The target is a bacterial 8-oxo-dGTP diphosphatase.

Target sequence: MPGDVQSQKRVRVVCALLEKDGRLLLAQRGKGMRHPLEWEFPGGKALDGESDEAALRRELREELAIEIDVLARLPAVEHDYPDIRIELAPIRCKIRSGSIALREHAALAWVSPGDALGMKLVRADLAIMEQIAHHR

Starting binder sequence: MKEIKKIEVKVNEHQVRPGVYSIMILIYFKDGTVAVIRLDPIGFTKEQLEKLAKILQEIADEGLK

Here is the predicted structure of the unmutated complex.
């Protein structure tokens, strides 16, 4: 087995800044997940050899049953949790087709960027939200 | 028509401005969606917000009976 993966390289993670009518979609993590019942931008880990955009499209199909149009990739943030080091790449997008379905998350909310900062967000997502809130 | 499952009224700290608090009203619908209302009165202490949030929670609970 390789050594401590967290000490040597970061796990690539993508998330959706899914825009609709001036709001962003937040998803509440389930009770059995890490950071249970905290709010996050939907997304997930990128696979080896998978582009960030391909990873996000796959995750949103799985989690929300939608296809997206990508608008922009924002600068990634790095975050170190006790057990895992991540590189989180936010991608601005909008729904191209499909209707959002609740599959793996406990709840979904469309919120303004300002209102999102009053919710209990996963820590890695906070730096991304500060950048977005300045545009309001 | 969406049916309300529960209403939660909480005082939350702003996650990038320490010491800034607001009341968050989360209306959970049975279909899994949540409506969010944020009350952010300038000048309220955390304790004042907590008192107001308790009153609002009682009103919400009574309204759901």
């Amino acid at each position: 087995m390789p050594g401590d993966v967290q000490s040597q390289k970061r796990v690539r993670v993508v998330c959706a800044l899914l825009e609709k009518d001036g709001r962003l979609l937040l998803a509440q993590r389930g009770k059995g997940m890490r950071h249970p019942l905290e709010w996050e931008f939907p997304g997930g880990k990128a696979l080896d050899g998978e582009s960030d955009e391909a990873a996000l499209r796959r995750e949103l199909r799985e989690e929300l049953a939608i296809e997206i149009d990508v608008l922009a990739r924002l600068p990634a943030v790095e975050h170190d949790y006790p057990d895992i080091r991540i590189e989180l790449a936010p991608i601005r997008c909008k729904i191209r087709s499909g209707s959002i379905a609740l599959r793996e998350h406990a709840a979904l909310a469309w919120v303004s960027p300002g209102d999102a900062l009053g919710m209990k967000l996963v820590r890695a997502d906070l730096a991304i939200m500060e950048q977005i809130a300045h545009h309001r | 028509m969406k049916e309300i499952k529960k209403i939660e009224v909480k005082v939350n700290e702003h996650q990038v401005r320490p010491g800034v608090y607001s009341i968050m009203i989360l209306i959970y619908f049975k279909d899994g969606t949540v409506a969010v209302i944020r009350l952010d009165p300038i000048g309220f202490t955390k304790e004042q917000l907590e008192k107001l949030a308790k009153i609002l929670q009682e009103i919400a609970d009574e309204g759901l009976k």

All structures and binding effects described here are model predictions, and experiments might show something different.

Trial 1 applies p.Arg38Gly to the binder's third strand, where the arginine lies against target Asp115 and forms a salt bridge with it. The variant comes out behind in the prediction. The model finds no reliable placement for it, plausibly because glycine offers neither a charge nor a side chain to meet the aspartate. Like any swap that falls behind, this one is dropped.

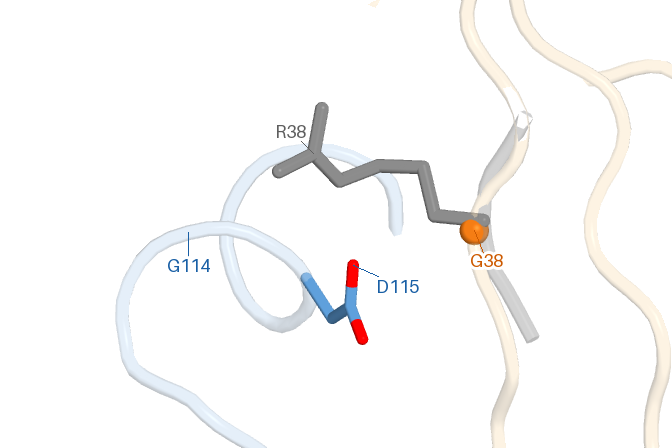
Close-up of p.Arg38Gly near target Gly114 and Asp115, with the old side chain in gray, the new one in orange and target residues in blue. In every panel, a dashed line is a polar contact in that particular model; a bond that most other predictions lack is treated as absent in the text.

Trial 2 combines p.Gln15Glu + p.Arg38Leu, again replacing the partner of target Asp115. The binder's loop residue Gln15 hydrogen-bonds to the backbone of target Leu117 and Leu121 and rests against Lys120, Leu121 and Leu126. The pair is strongly disfavored by the calculation, and its docking is uncertain. Glutamate lacks glutamine's amide donor and leucine cannot form a salt bridge, so either could be responsible.

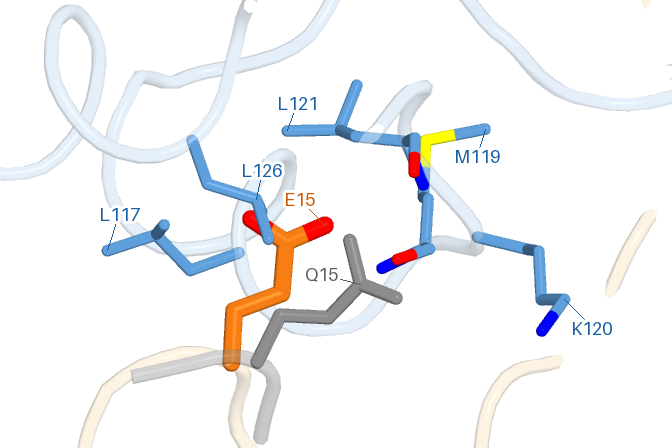
The p.Gln15Glu swap, laid onto the earlier design's pose, near target Leu117, Lys120, Leu121 and Leu126.

In trial 3, p.Arg38Ile replaces the arginine facing target Asp115 with a branched hydrocarbon. The design is predicted to bind far more weakly. No dependable complex emerges. Losing the charge pair is a likely cause, and a nonpolar group beside a carboxylate may add a further cost.

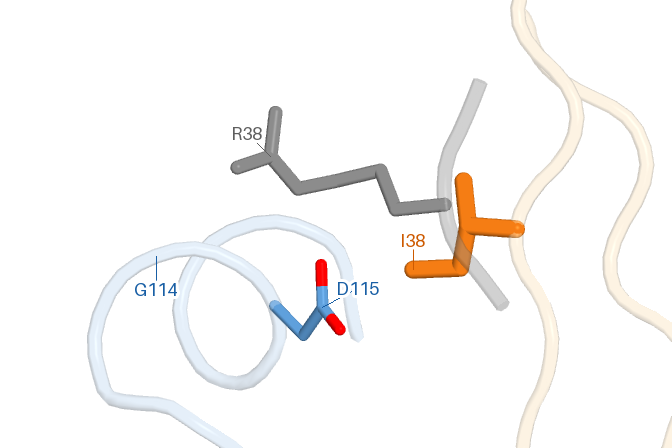
The p.Arg38Ile swap beside target Gly114 and Asp115.

Trial 4 makes p.Val34Trp in the same strand. The valine contacts target Trp39, while its backbone hydrogen-bonds to that of Leu108. The modelled interaction gets much weaker. The binder's position becomes uncertain, perhaps because an indole is too large for a site where the two backbones run so close.

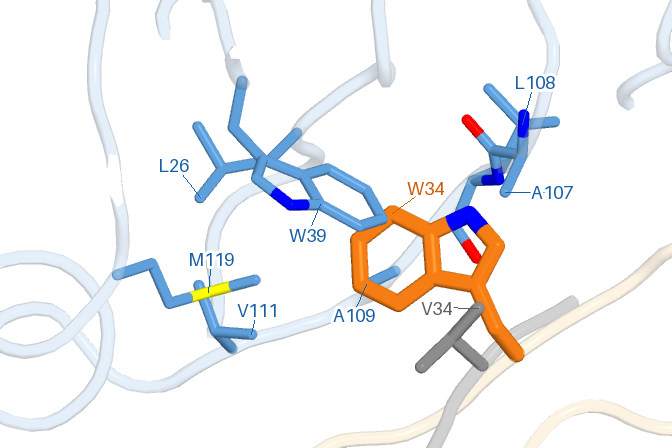
The p.Val34Trp swap, laid onto the earlier design's pose, near target Trp39, Leu108 and Ala109.

Trial 5 introduces p.Gln15Tyr + p.Leu26His. Binder Gln15 bonds to the target backbone at Leu117 and Leu121, whereas Leu26, in the second strand, only grazes target Trp39. This variant is inferior by the score and has no well-defined binding mode. Tyrosine may fit poorly in place of the amide, or histidine may disturb a nonpolar spot; their effects cannot be separated.

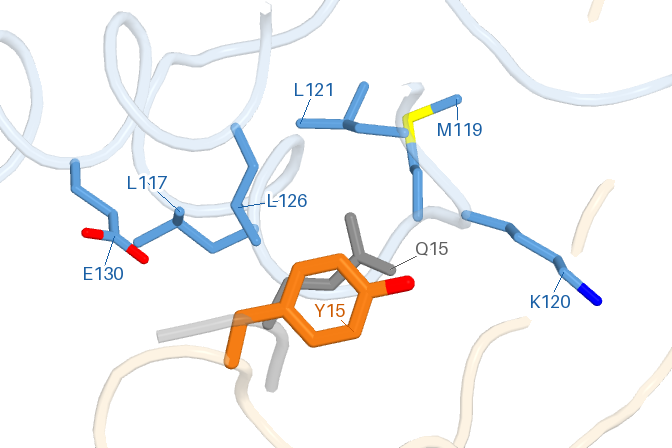
The p.Gln15Tyr swap near target Leu117, Lys120, Leu121 and Leu126.

Trial 6 changes that lightly touching neighbor of target Trp39 alone, through p.Leu26Ile. The result falls far behind in the prediction, with no trustworthy docking. So faint a contact does not explain the loss, though leucine's shape might matter to the binder's own fold.

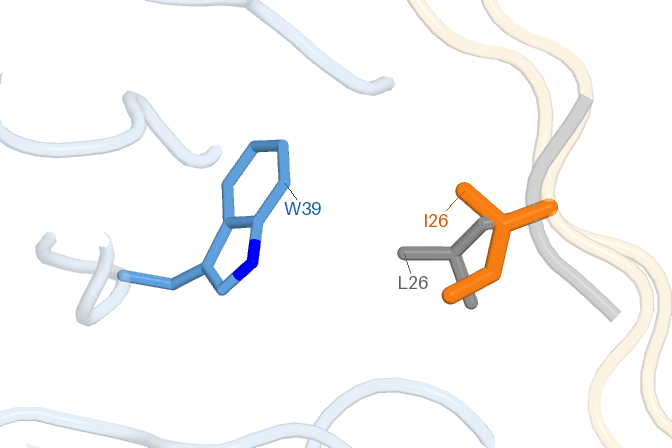
The p.Leu26Ile swap beside target Trp39.

In trial 7, p.Gln15Asn shortens by one methylene the binder side chain that reaches target Lys120, Leu121 and Leu126. The design is predicted to bind much more tightly and becomes the running best. Asn15 keeps the backbone-to-backbone bond with target Leu117, adds hydrogen bonds to the backbone of Ala116, Leu117 and Met119, and lies against Leu117 and Leu126. The Lys120 and Leu121 contacts go. The shorter amide appears to have the right reach for the backbone groups where this target helix ends.

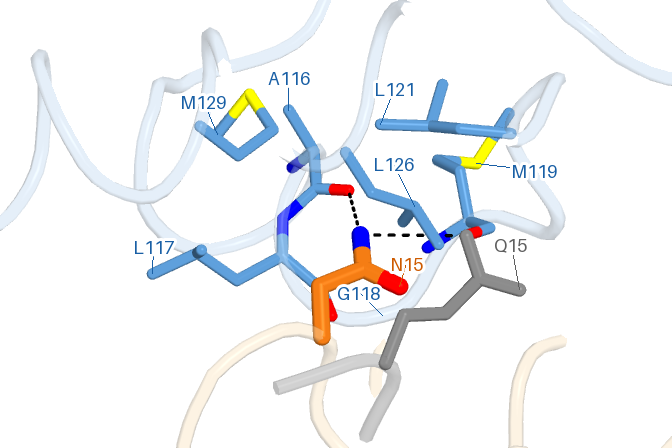
The p.Gln15Asn swap among target Ala116, Leu117, Met119 and Leu126.

Trial 8 applies p.Asn15Thr, putting a hydroxyl in place of the amide that bonds to target Ala116, Leu117 and Met119. The calculation disfavors it. Threonine retains the bonds to Leu117 and the contacts with Leu117 and Leu126, but loses Ala116 and Met119. A single hydroxyl probably cannot serve as many backbone partners as the amide.

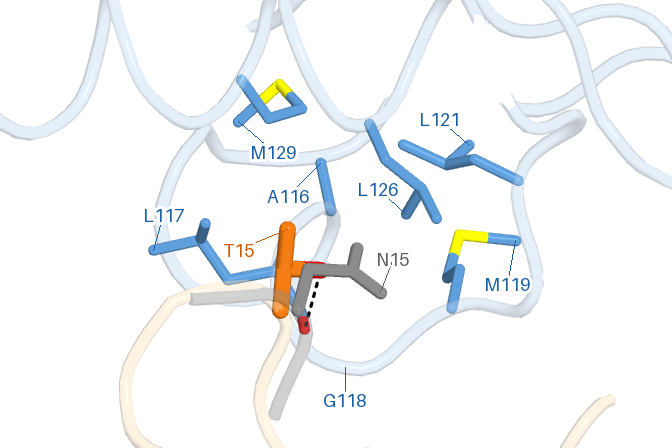
The p.Asn15Thr swap near target Ala116, Leu117, Met119 and Leu126.

Trial 9 pairs p.Tyr28Phe + p.Val34Tyr. Binder Tyr28 hydrogen-bonds to target Gln28 and rests on Ala107, while binder Val34 meets target Trp39 and Leu108. The variant is far inferior by the score, and the model cannot settle on a complex. Removing the hydroxyl at position 28 and crowding position 34 are both plausible causes.

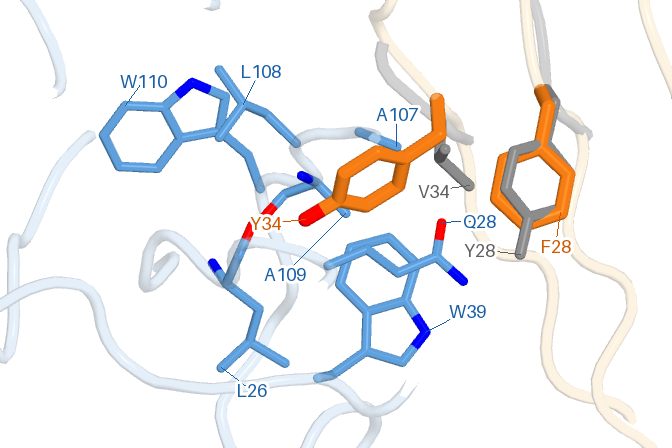
The p.Tyr28Phe + p.Val34Tyr swaps, laid onto the earlier design's pose, near target Gln28, Trp39, Ala107 and Leu108.

Trial 10 makes p.Met24Leu in the binder's second strand, where methionine lies over target Gly118. The modelled interaction weakens sharply, leaving the docking in doubt. Glycine exposes a fairly flat patch of backbone, which a shorter, branched side chain may cover poorly.

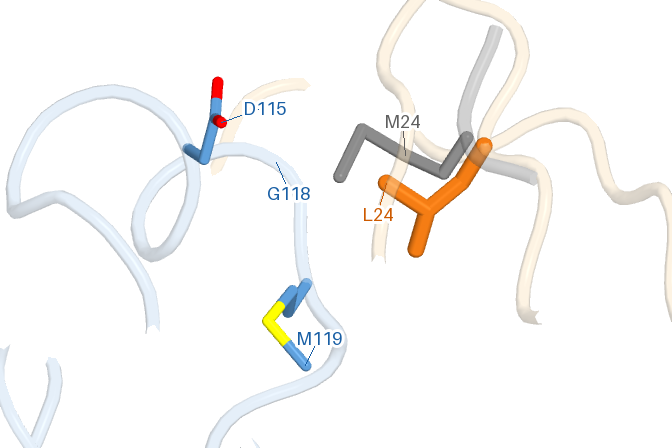
The p.Met24Leu swap near target Asp115, Gly118 and Met119.

In trial 11, p.Asn12His alters a first-strand binder residue that hydrogen-bonds to the backbone of target Gly118. It comes out behind in the prediction. Histidine preserves the bond and also touches target Gly118, Met119 and Lys120, so the contacts do not account for the decline.

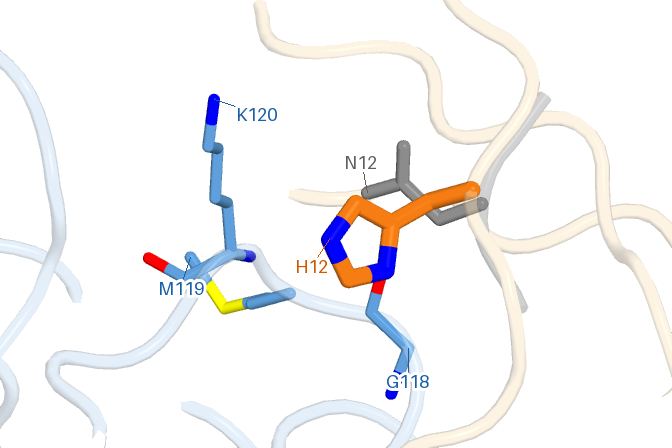
The p.Asn12His swap beside target Gly118, Met119 and Lys120.

Trial 12 combines p.Val16Leu + p.Met24Phe. In the running best, the binder's loop residue Val16 touches target Leu117, Met129 and Glu130, and Met24 covers Gly118. The calculation favors the pair, and both swaps are carried forward. Leu16 keeps target Leu117 and Glu130 but not Met129, while Phe24 spreads across Asp115, Gly118 and Met119. Binder Asn15 loses its bond to target Ala116. A flat ring may suit the surface around the glycine, but neither swap can be credited alone.

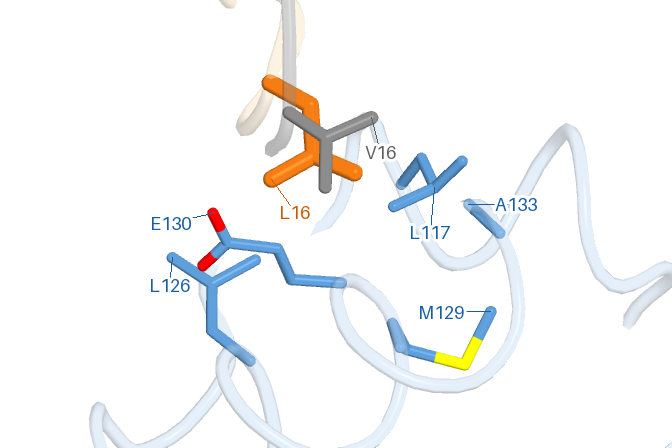
The p.Val16Leu swap near target Leu117, Met129 and Glu130.

Trial 13 revisits both positions with p.Leu16Phe + p.Phe24Lys. The leucine contacts target Leu117 and Glu130, and the phenylalanine spans Asp115, Gly118 and Met119. Predicted binding is much weaker, with no credible placement. A ring may crowd position 16, or lysine may be a poor cover for the patch around Gly118, despite the nearby aspartate.

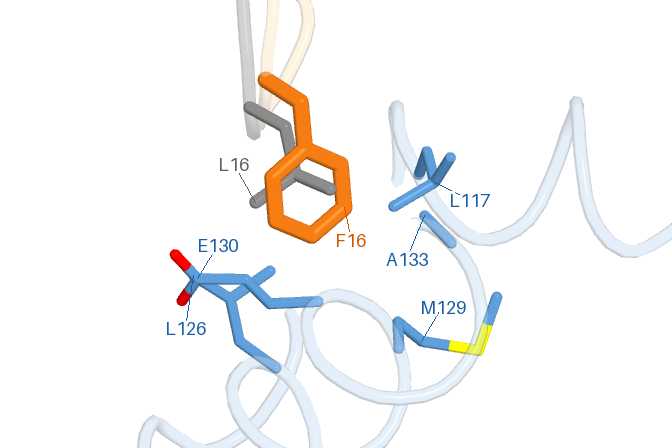
The p.Leu16Phe swap, laid onto the earlier design's pose, near target Leu117, Leu126 and Glu130.

Trial 14 repeats p.Asn15Thr in the current running best, where the asparagine bonds to the backbone of target Leu117 and Met119. The variant is inferior by the score. Threonine again holds on to Leu117 and Leu126 but misses Met119. That bond is lost in both threonine trials, which suggests it is part of asparagine's advantage.

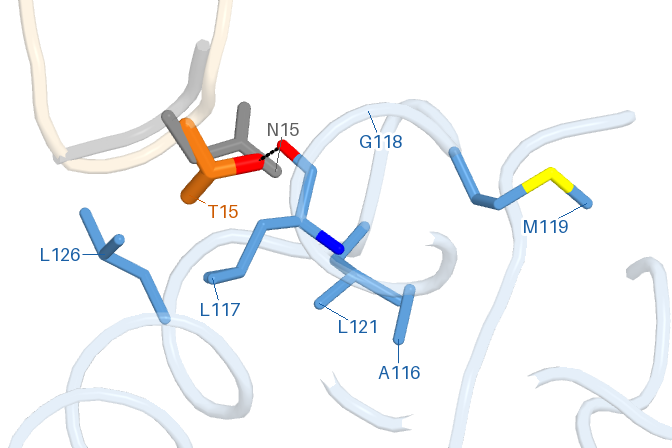
The p.Asn15Thr swap near target Leu117, Gly118, Met119 and Leu126.

In trial 15, p.Val34Leu adds one carbon to the binder residue that touches target Trp39 and pairs with Leu108. The design lands far behind in the prediction. Leucine keeps both interactions and gains target Ala109, but binder Phe24 loses target Met119, and binder Tyr28 loses its bond to target Gln28. Even modest extra bulk seems to shift the neighboring contacts, consistent with the results for tryptophan and tyrosine.

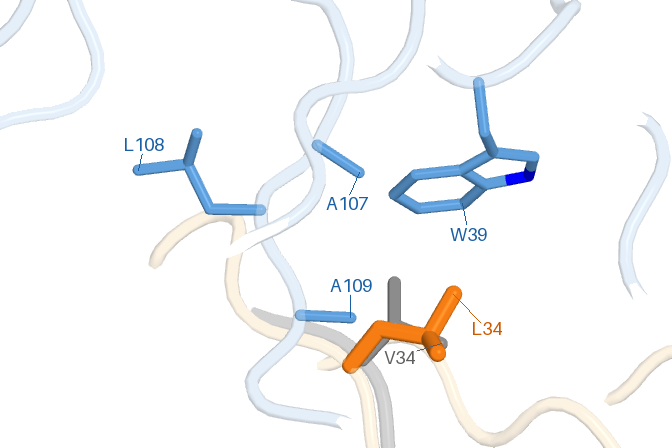
The p.Val34Leu swap near target Trp39, Leu108 and Ala109.

Trial 16 applies p.Lys10Glu to a first-strand binder residue with no persistent target contact. The modelled interaction gets stronger, and this design becomes the running best. Glu10 only brushes target Lys120, without an evident salt bridge. Exchanging a positive charge for a negative one near that lysine may improve the local electrostatics.

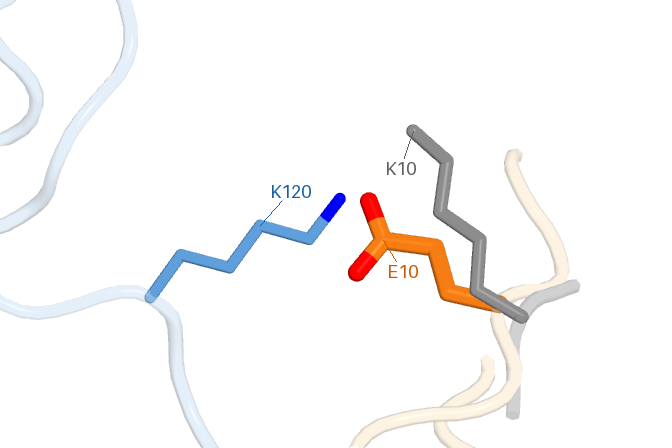
The p.Lys10Glu swap beside target Lys120.

Trial 17 makes p.Arg38Asp, reversing the binder's charge in the salt bridge with target Asp115. It is disfavored by the calculation. The two aspartates now sit close together, and their repulsion, along with the lost bridge, probably outweighs a new contact between binder Asn12 and target Lys120.

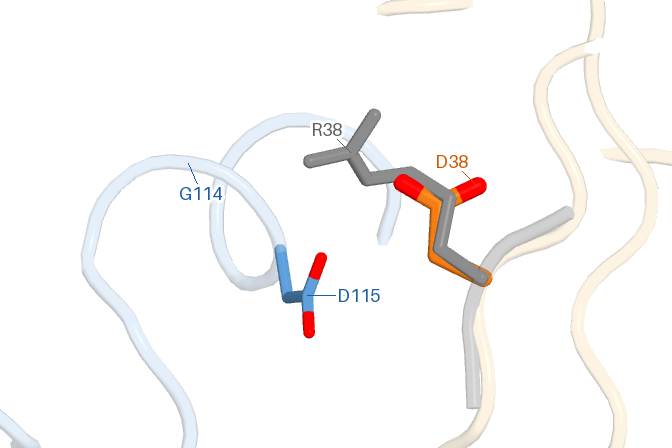
The p.Arg38Asp swap beside target Gly114 and Asp115.

Trial 18 introduces p.Asn12Arg at the binder residue bonded to the backbone of target Gly118. The variant is predicted to bind more weakly. Arginine keeps that bond and touches target Lys120, while binder Tyr28 loses its bond to target Gln28. Like charges may contribute, but since histidine also fell behind, a preference for a compact side chain is the simpler inference.

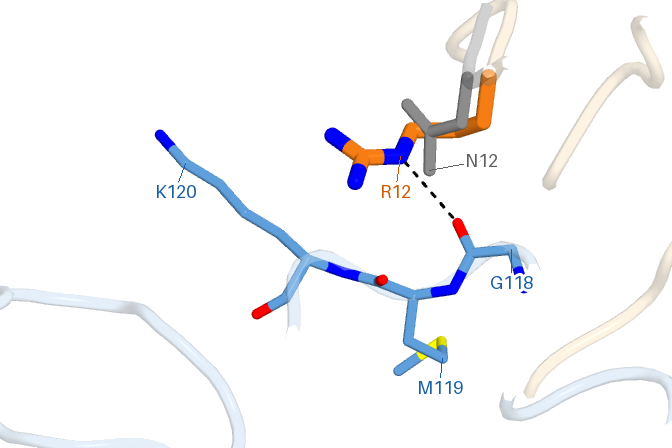
The p.Asn12Arg swap beside target Gly118, Met119 and Lys120.

The overall best is the design from trial 16, carrying p.Lys10Glu + p.Gln15Asn + p.Val16Leu + p.Met24Phe. It is predicted to bind far more tightly than the starting binder, and its interface is modelled with confidence.

Final binder sequence: MKEIKKIEVEVNEHNLRPGVYSIFILIYFKDGTVAVIRLDPIGFTKEQLEKLAKILQEIADEGLK

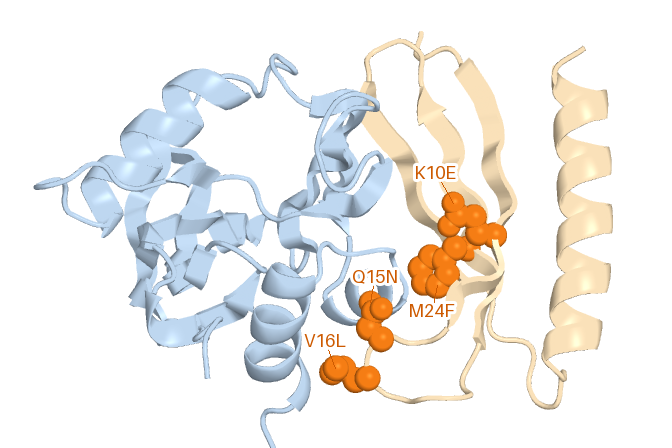
The whole final complex, with the target in pale blue, the binder in pale orange and the side chains that differ from the start as orange spheres.

The predictions favor a binder that engages two target regions. Around target Asp115 to Lys120, they favor compact amides at binder positions 12 and 15 for backbone hydrogen bonding, and arginine at 38 opposite Asp115. Leu16 and Phe24, favored as a pair, cover target Leu117 and Gly118, supported by binder His14 on Leu117 and binder Val36 on Val111 and Met119, neither of which was varied. Glutamate is preferred to lysine at position 10, near target Lys120.

Along the target strand containing Leu108, the favored arrangement is backbone pairing through binder Gly32 and Val34, with the small valine against target Trp39 and binder Tyr28 bonded to target Gln28. The calculations argue against enlarging positions 12 or 34, replacing Asn15 with threonine, removing the positive charge at 38, or placing leucine at 24 or isoleucine at 26. Extra contacts alone do not ensure tighter predicted binding; side-chain size and well-placed polar groups appear to matter more.